Nanobody design against a helix and strand of a conserved bacterial protein

A serine near the end of a helix was the most distinctive residue of this site, met by all three CDR loops of the starting nanobody. The target was a conserved bacterial protein, possibly a single domain of it, and its helix led through a short loop into a strand. All structures and binding effects here came from a model, and none was measured.

Target sequence: MTITTYLQELDELISAASEVEQVEVIRRSIWDTGMECIAVYRYKLRMSDGSPLELTERLVEAQGSVSITKYRYHWQDQNGRLIKRWDNAPHHRQIETFPHHVHDGSETNVLSHEHISGLDTLNRVIAQISNEE

Starting nanobody: QVQLQESGGGLVQPGGSLRLSCAASGRTLSIKFMSWFRQAPGKEREFVATASWDSGYTFYADSVQGRFTVSRDNAKNTVYLQMNSLKPEDTAVYYCAILALTSSSFFNRYWGQGTQVTVSS

This is the structural model for those sequences.
Amino acid sequence: MTITTYLQELDELISAASEVEQVEVIRRSIWDTGMECIAVYRYKLRMSDGSPLELTERLVEAQGSVSITKYRYHWQDQNGRLIKRWDNAPHHRQIETFPHHVHDGSETNVLSHEHISGLDTLNRVIAQISNEE
Amino acid sequence: QVQLQESGGGLVQPGGSLRLSCAASGRTLSIKFMSWFRQAPGKEREFVATASWDSGYTFYADSVQGRFTVSRDNAKNTVYLQMNSLKPEDTAVYYCAILALTSSSFFNRYWGQGTQVTVSS
């Protein structure tokens, strides 16, 4: 998978999900250093239940593989309260999955979580909203 | 502001074909996607197909892959859905939708009113 293919799949999911009502593209940049390709994006989505979802990733493509080196997926309810935030900021060294973790329901409730992509996160949020409707 | 008008729906026998059209009017700064969704009675709305305005890339739900083709006419701001080998389970109201910038940095989703497709003998 390439960076271009990954970002296209994310955009395809956005187009196909009626649960995504609004998208703000704050950043979307791709550049090539000769040995690797790098992308950063930051999307703010408004979901059909009024909840905002912010997706941010830094992607590196080298030798035919893509890795997500930094990420932050921030999901709030329609009143601005945290539902979940998945990120890999290196602030919680005690967590088994360090640096990967999730804040569940509050900033201080930090749990172990395997690495997750923005594409998979968006799929999970869509599925949860669909089940509640 | 943005208005979507679907046309081309109707009654067709199984194995038949129909071509839907969706014309976008009103002020847009940029269109990102033009898409088709459908909703059968008692069921949730489901995705059918998308045309990307930037790249010309097209993308389909599994249930219609190989039978339906989405295309566009940029001069008319129109997207088409060619539906071949129609089955009774394709019976639904078909909606056009766009994700577009109109007046800000936000892409918003806009919906048409729908056109009925009925596949029955």

Numbering ran sequentially along each chain, without an antibody scheme. The serine was target S15, contacted by binder F33, T50 and R109. Binder framework residues F37, F47 and W111 covered target A16 and S18, while CDR3 ran along the target strand from E21 to V25. Each mutant was made from the working design, the best so far, and compared with it.

The first mutant swapped F to L at position 33 in CDR1, where the ring had rested against target D11 and S15. This swap was predicted to weaken binding greatly, and no reliable complex emerged. Leucine is also hydrophobic, so the helix surface probably needed the broad, flat face of the ring.

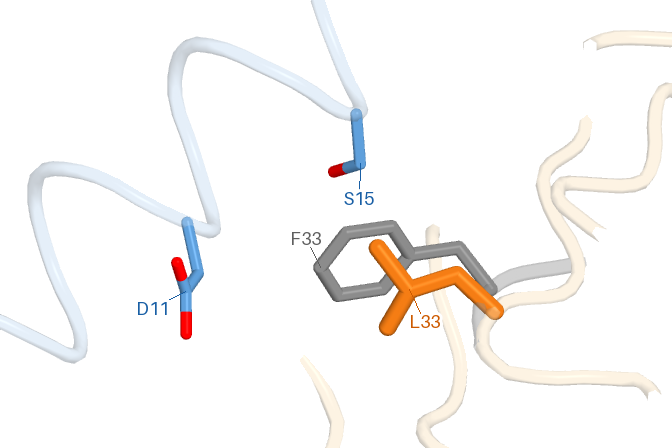
F to L at position 33 beside target D11 and S15, with the old side chain gray, the new one orange and target residues blue. The close-ups each come from a single predicted structure, whose polar contacts are dashed; only those that persist from model to model count as bonds in the text.

Next came F to E at position 59 in CDR2 and F to K at position 107 in CDR3. F59 had leaned on target E12, while F107 had covered target V25 and hydrogen-bonded backbone to backbone with V23. From what the model said, the pair likely diminished binding sharply, leaving no dependable pose. An acid beside E12 and a charge over V25 were both plausible causes.

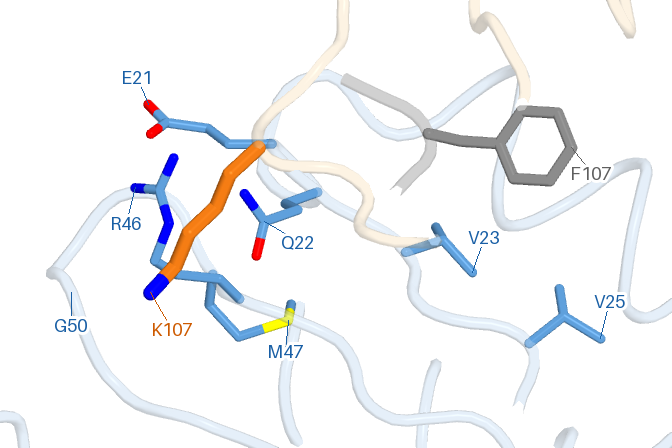
F to K at position 107, laid onto the earlier pose near target V23 and V25.

Another mutant swapped F to N at position 59, again replacing the ring against target E12. Predicted affinity fell steeply, and the nanobody could not be placed with confidence. Asparagine is neutral, which suggested that losing the ring mattered even without charge repulsion.

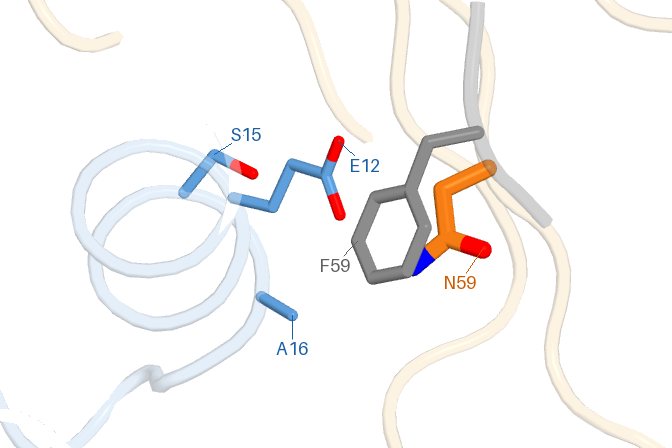
F to N at position 59 near target E12, S15 and A16.

In CDR3, F to T at position 106 replaced a ring lying across target Q22 and E24. This mutant outperformed the working design in predicted binding and took its place. T106 kept the Q22 contact, and binder S105 gained a backbone hydrogen bond with target V25, though binder K32 lost its salt bridge to target D11 and binder T50 stopped pressing against S15. Threonine's branched side chain favors an extended backbone, which may have helped CDR3 pair with the strand.

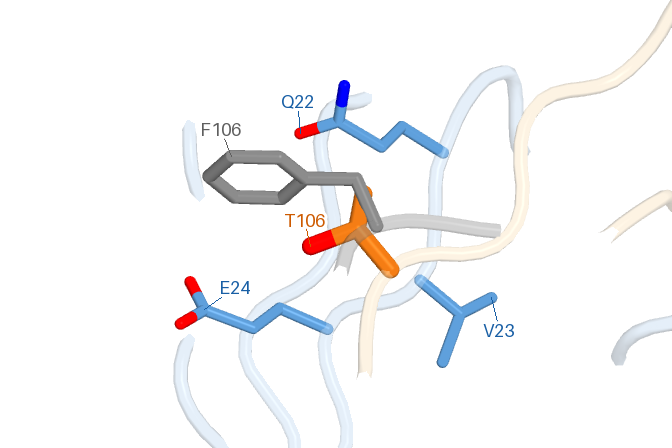
F to T at position 106 beside target Q22, V23 and E24.

R to A at position 109 followed. This CDR3 arginine had hydrogen-bonded to the backbone of target I14, S15, A17 and V20, while lying against E21 and pairing with its backbone. The swap was expected to weaken binding severely, and no credible pose remained. Arginine probably capped the carbonyls exposed at the helix end, which alanine could not reach.

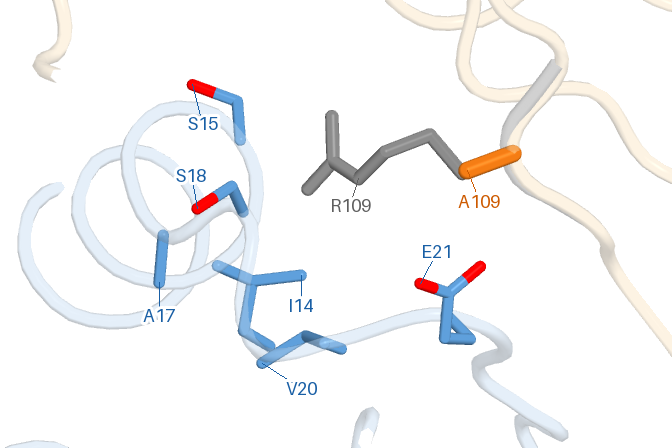
R to A at position 109, laid onto the earlier pose near target I14, S15, A17 and V20.

One mutant combined Y to D at position 57, L to K at position 99 and R to G at position 109. Y57 in CDR2 had touched target Q8 and E12, L99 in CDR3 had grazed I14, and R109 had held the helix end. By the model's account, binding likely dropped sharply, with no trustworthy complex. Removing the arginine could have sufficed, so little was learned about the other swaps.

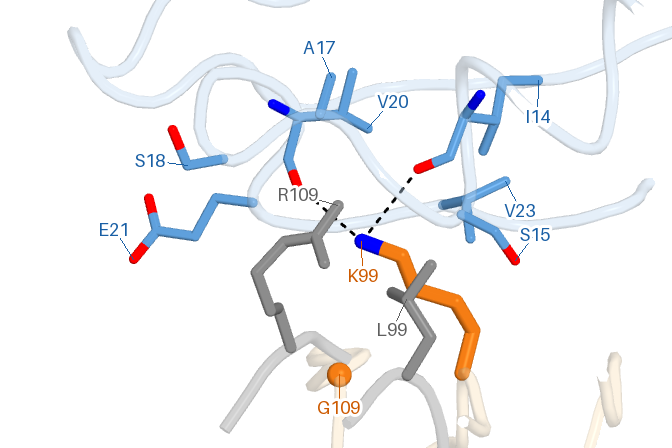
R to G at position 109 and L to K at position 99 near target I14, S15 and V20.

Within CDR3, L to Y at position 99, S to G at position 105 and F to Y at position 107 came together. The old residues had brushed target I14, paired with the V25 backbone and covered V25, respectively. Computed affinity was greatly reduced. Y99 reached target I14, S15, V20 and V23 and hydrogen-bonded to the V20 backbone, but G105 and Y107 both let go of V25. Loosening that end of the strand may have outweighed the new contacts.

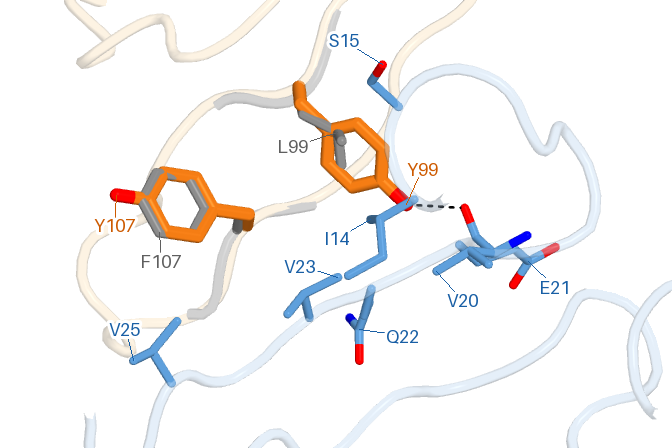
L to Y at position 99 and F to Y at position 107 near target I14, V20, V23 and V25.

The next mutant had Y to I at position 57, T to W at position 106 and F to G at position 107. Y57 had met target Q8 and E12, T106 had met Q22, and F107 had lain over V25. Its predicted binding fell far short of the working design's, and its pose was uncertain. Stripping the ring from V25 was a plausible cause, though no swap was isolated.

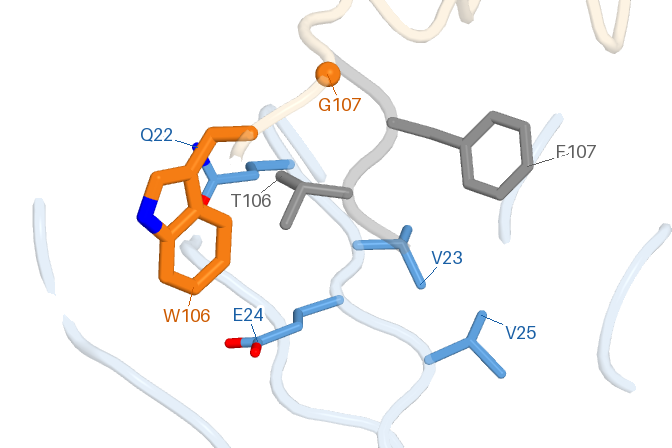
T to W at position 106 and F to G at position 107, laid onto the earlier pose along target Q22 to V25.

S to I at position 105 was paired with F to G at position 107, at residues whose backbones had bonded to target V25 and V23. These swaps weakened modelled binding greatly. Both backbone bonds survived, and I105 now touched V25 where the ring had been lost. Strand pairing alone was apparently insufficient, and isoleucine did not seem to substitute for the ring.

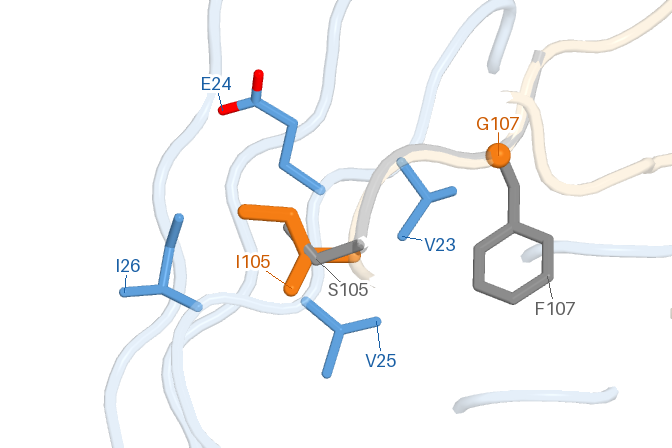
S to I at position 105 and F to G at position 107 beside target V23 to I26.

T to W at position 106 then came with N to S at position 108. T106 had touched target Q22, and N108 had hydrogen-bonded to it. According to the model, the pair likely had little effect on binding, and the working design stayed. S108 kept the Q22 bond, while W106 spread over target Q22, V23, E24, K44 and L45 and hydrogen-bonded to E24. Binder S105 shifted to E24, however, and both it and F107 lost V25, so gains and losses may have cancelled.

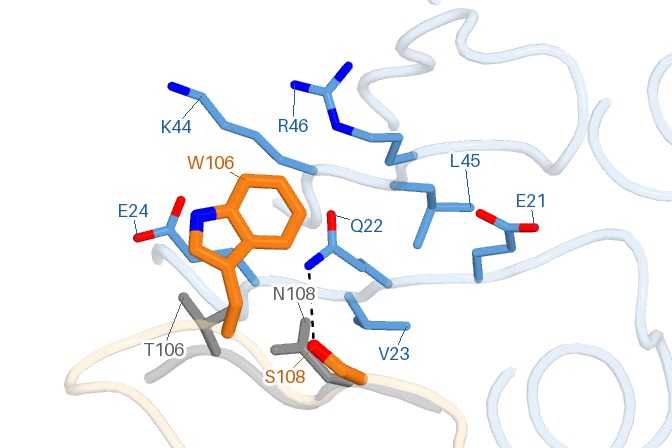
T to W at position 106 and N to S at position 108 near target Q22, E24, K44 and L45.

T to S at position 106 removed a methyl group from the residue against target Q22. Predicted affinity was reduced. S106 touched both Q22 and E24, but binder S105 lost its backbone bond with target V25. That bond had also been absent with F or W at position 106, suggesting that threonine's branching held the strands in register.

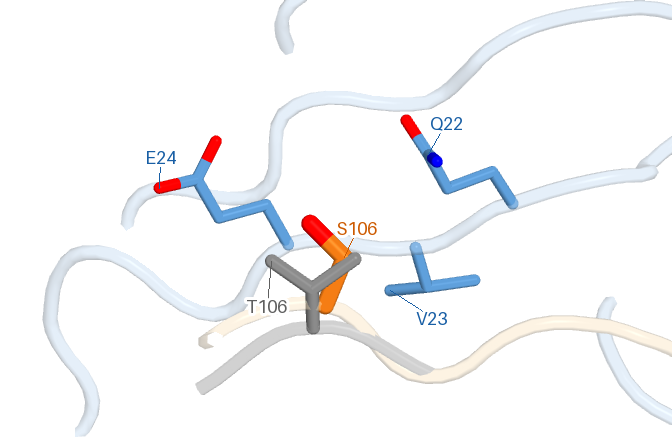
T to S at position 106 beside target Q22, V23 and E24.

Another mutant joined F to W at position 59, against target E12, with S to H at position 105, opposite target V25. Its computed binding roughly matched the working design's, and it was not kept. W59 retained E12 and added contact and a hydrogen bond with S15, binder T50 settled against S15 again, and H105 kept the backbone bond. A larger ring seemed acceptable at position 59, though the contacts did not explain the lack of gain.

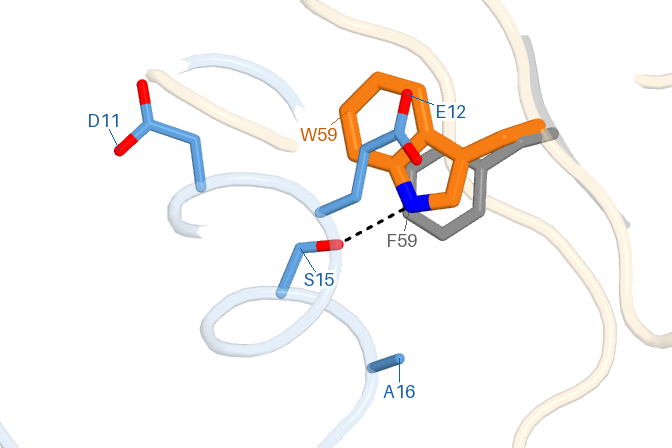
F to W at position 59 near target D11, E12, S15 and A16.

S to G at position 105 was then made alone, at the residue paired with the target V25 backbone. It was predicted to weaken binding greatly. G105 held no stable target contact, although binder K32 regained its salt bridge to target D11 and T106 reached E24. Glycine's flexibility probably frayed the strand pairing, which could also have accounted for the earlier mutant containing this swap.

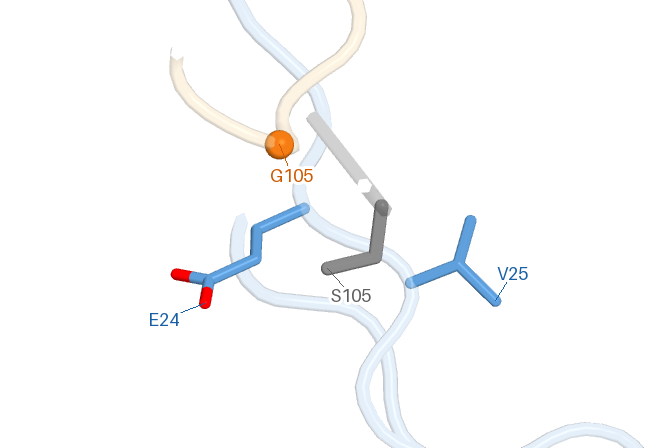
S to G at position 105 beside target E24 and V25.

T to K at position 50 in CDR2 came with L to Q at position 99. T50 had hydrogen-bonded to target S15, and L99 had only skimmed I14. In the model, these swaps likely diminished binding severely, and no convincing pose was found. A long lysine may have crowded S15, though the glutamine could also have contributed.

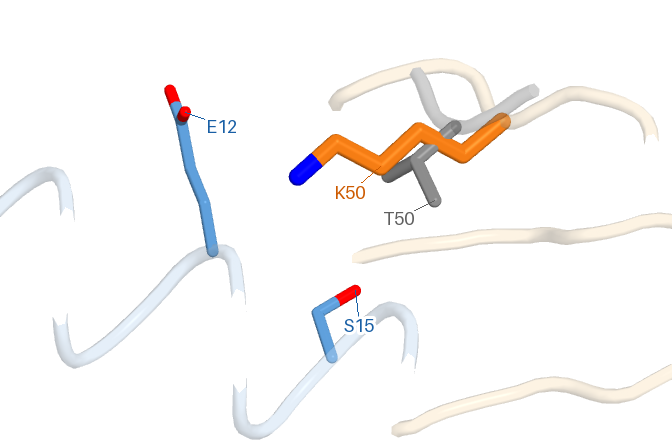
T to K at position 50 near target E12 and S15.

The following mutant carried S to N at position 52, Y to S at position 57 and S to T at position 105. S52 in CDR2 had no lasting target contact, Y57 had rested on target Q8 and E12, and S105 had paired with V25. Predicted affinity improved, making this the working design. N52 stayed clear of the target, S57 only grazed Q8, T105 kept the backbone bond, and binder F59 reached target A16. The tyrosine was evidently dispensable here. Threonine may have steadied the strand, but no single swap could be credited.

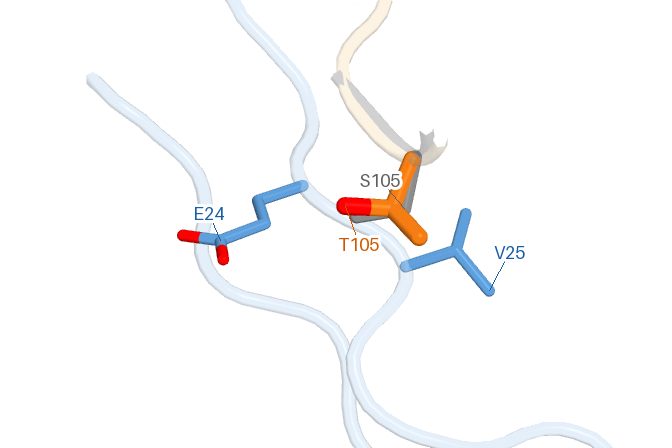
S to T at position 105 beside target E24 and V25.

T to E at position 105 put an acid at the residue paired with target V25. This mutant underperformed the working design in modelled binding. The backbone bond remained, but binder F59 lost target A16. Glutamate lacks threonine's branching and may also have been repelled by nearby target E24.

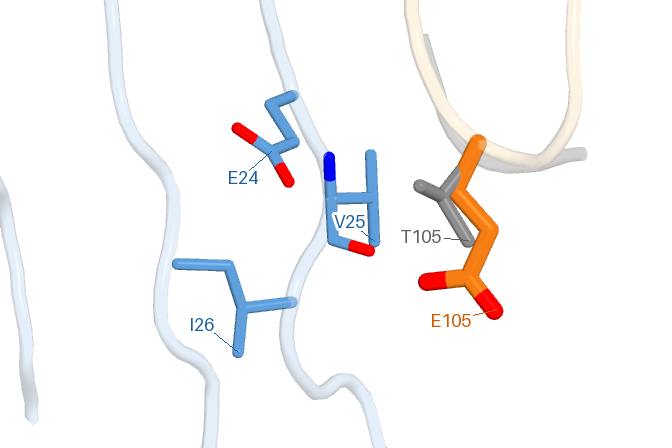
T to E at position 105 beside target E24, V25 and I26.

In CDR3, A to L at position 100 accompanied F to Y at position 107. A100 had made no persistent target contact, while F107 had covered target V25 and paired with V23. The swaps were predicted to strengthen binding and were kept. Y107 preserved both interactions, and L100 remained off the target. Binder framework residue E44 gained a hydrogen bond to target S130, and binder T50 again pressed against S15. A subtle change in seating was possible, but the contacts did not reveal which swap helped.

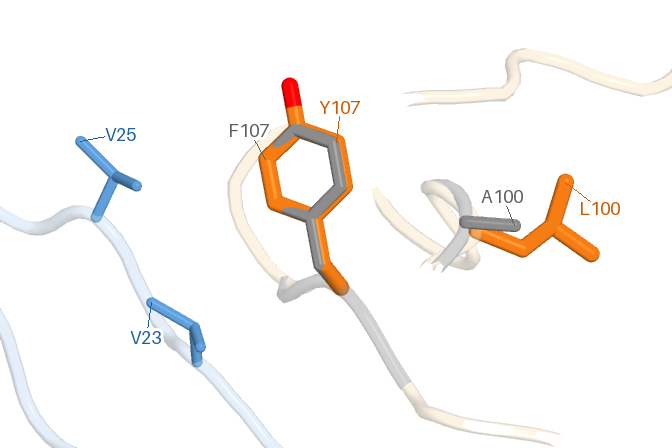
F to Y at position 107 and A to L at position 100 near target V23 and V25.

That mutant was the best overall, with a confidently modelled interface and far better predicted binding than the start. It carried N52, S57, L100, T105, T106 and Y107.

Final nanobody: QVQLQESGGGLVQPGGSLRLSCAASGRTLSIKFMSWFRQAPGKEREFVATANWDSGSTFYADSVQGRFTVSRDNAKNTVYLQMNSLKPEDTAVYYCAILLLTSSTTYNRYWGQGTQVTVSS

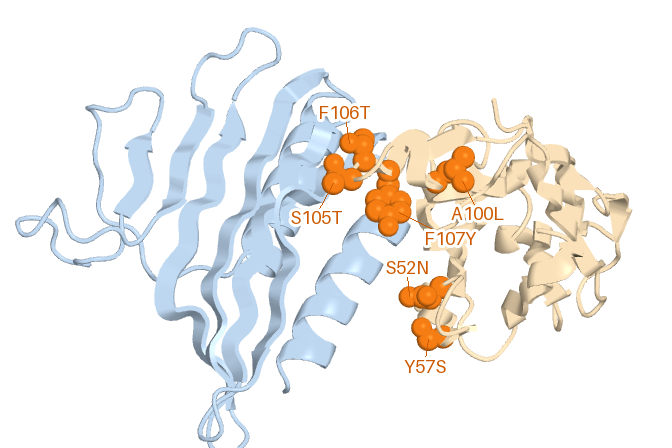
The final complex, with the target pale blue, the binder pale orange and side chains differing from the start shown as orange spheres.

The predictions favored a binder that held both the helix end and the adjoining strand. On the helix, they favored arginine at binder position 109 for the exposed backbone, phenylalanine at 33 against target D11 and S15, and an aromatic ring at 59 against E12. Binder T50 supplied a small hydrogen-bonding partner for S15, and the framework aromatics covering target A16 to S18 were never varied.

Along the strand, the predictions favored threonine at binder positions 105 and 106, an aromatic ring at 107 over target V25, and a small polar residue at 108 for Q22. They argued against glycine at 105, an acid there, and shrinking 33, 59, 106 or 109. Glycine or lysine at 107, lysine at 50 and replacements at 99 also fared badly, though only in combinations. Extra contacts alone did not raise predicted affinity when the hold on target V25 was lost.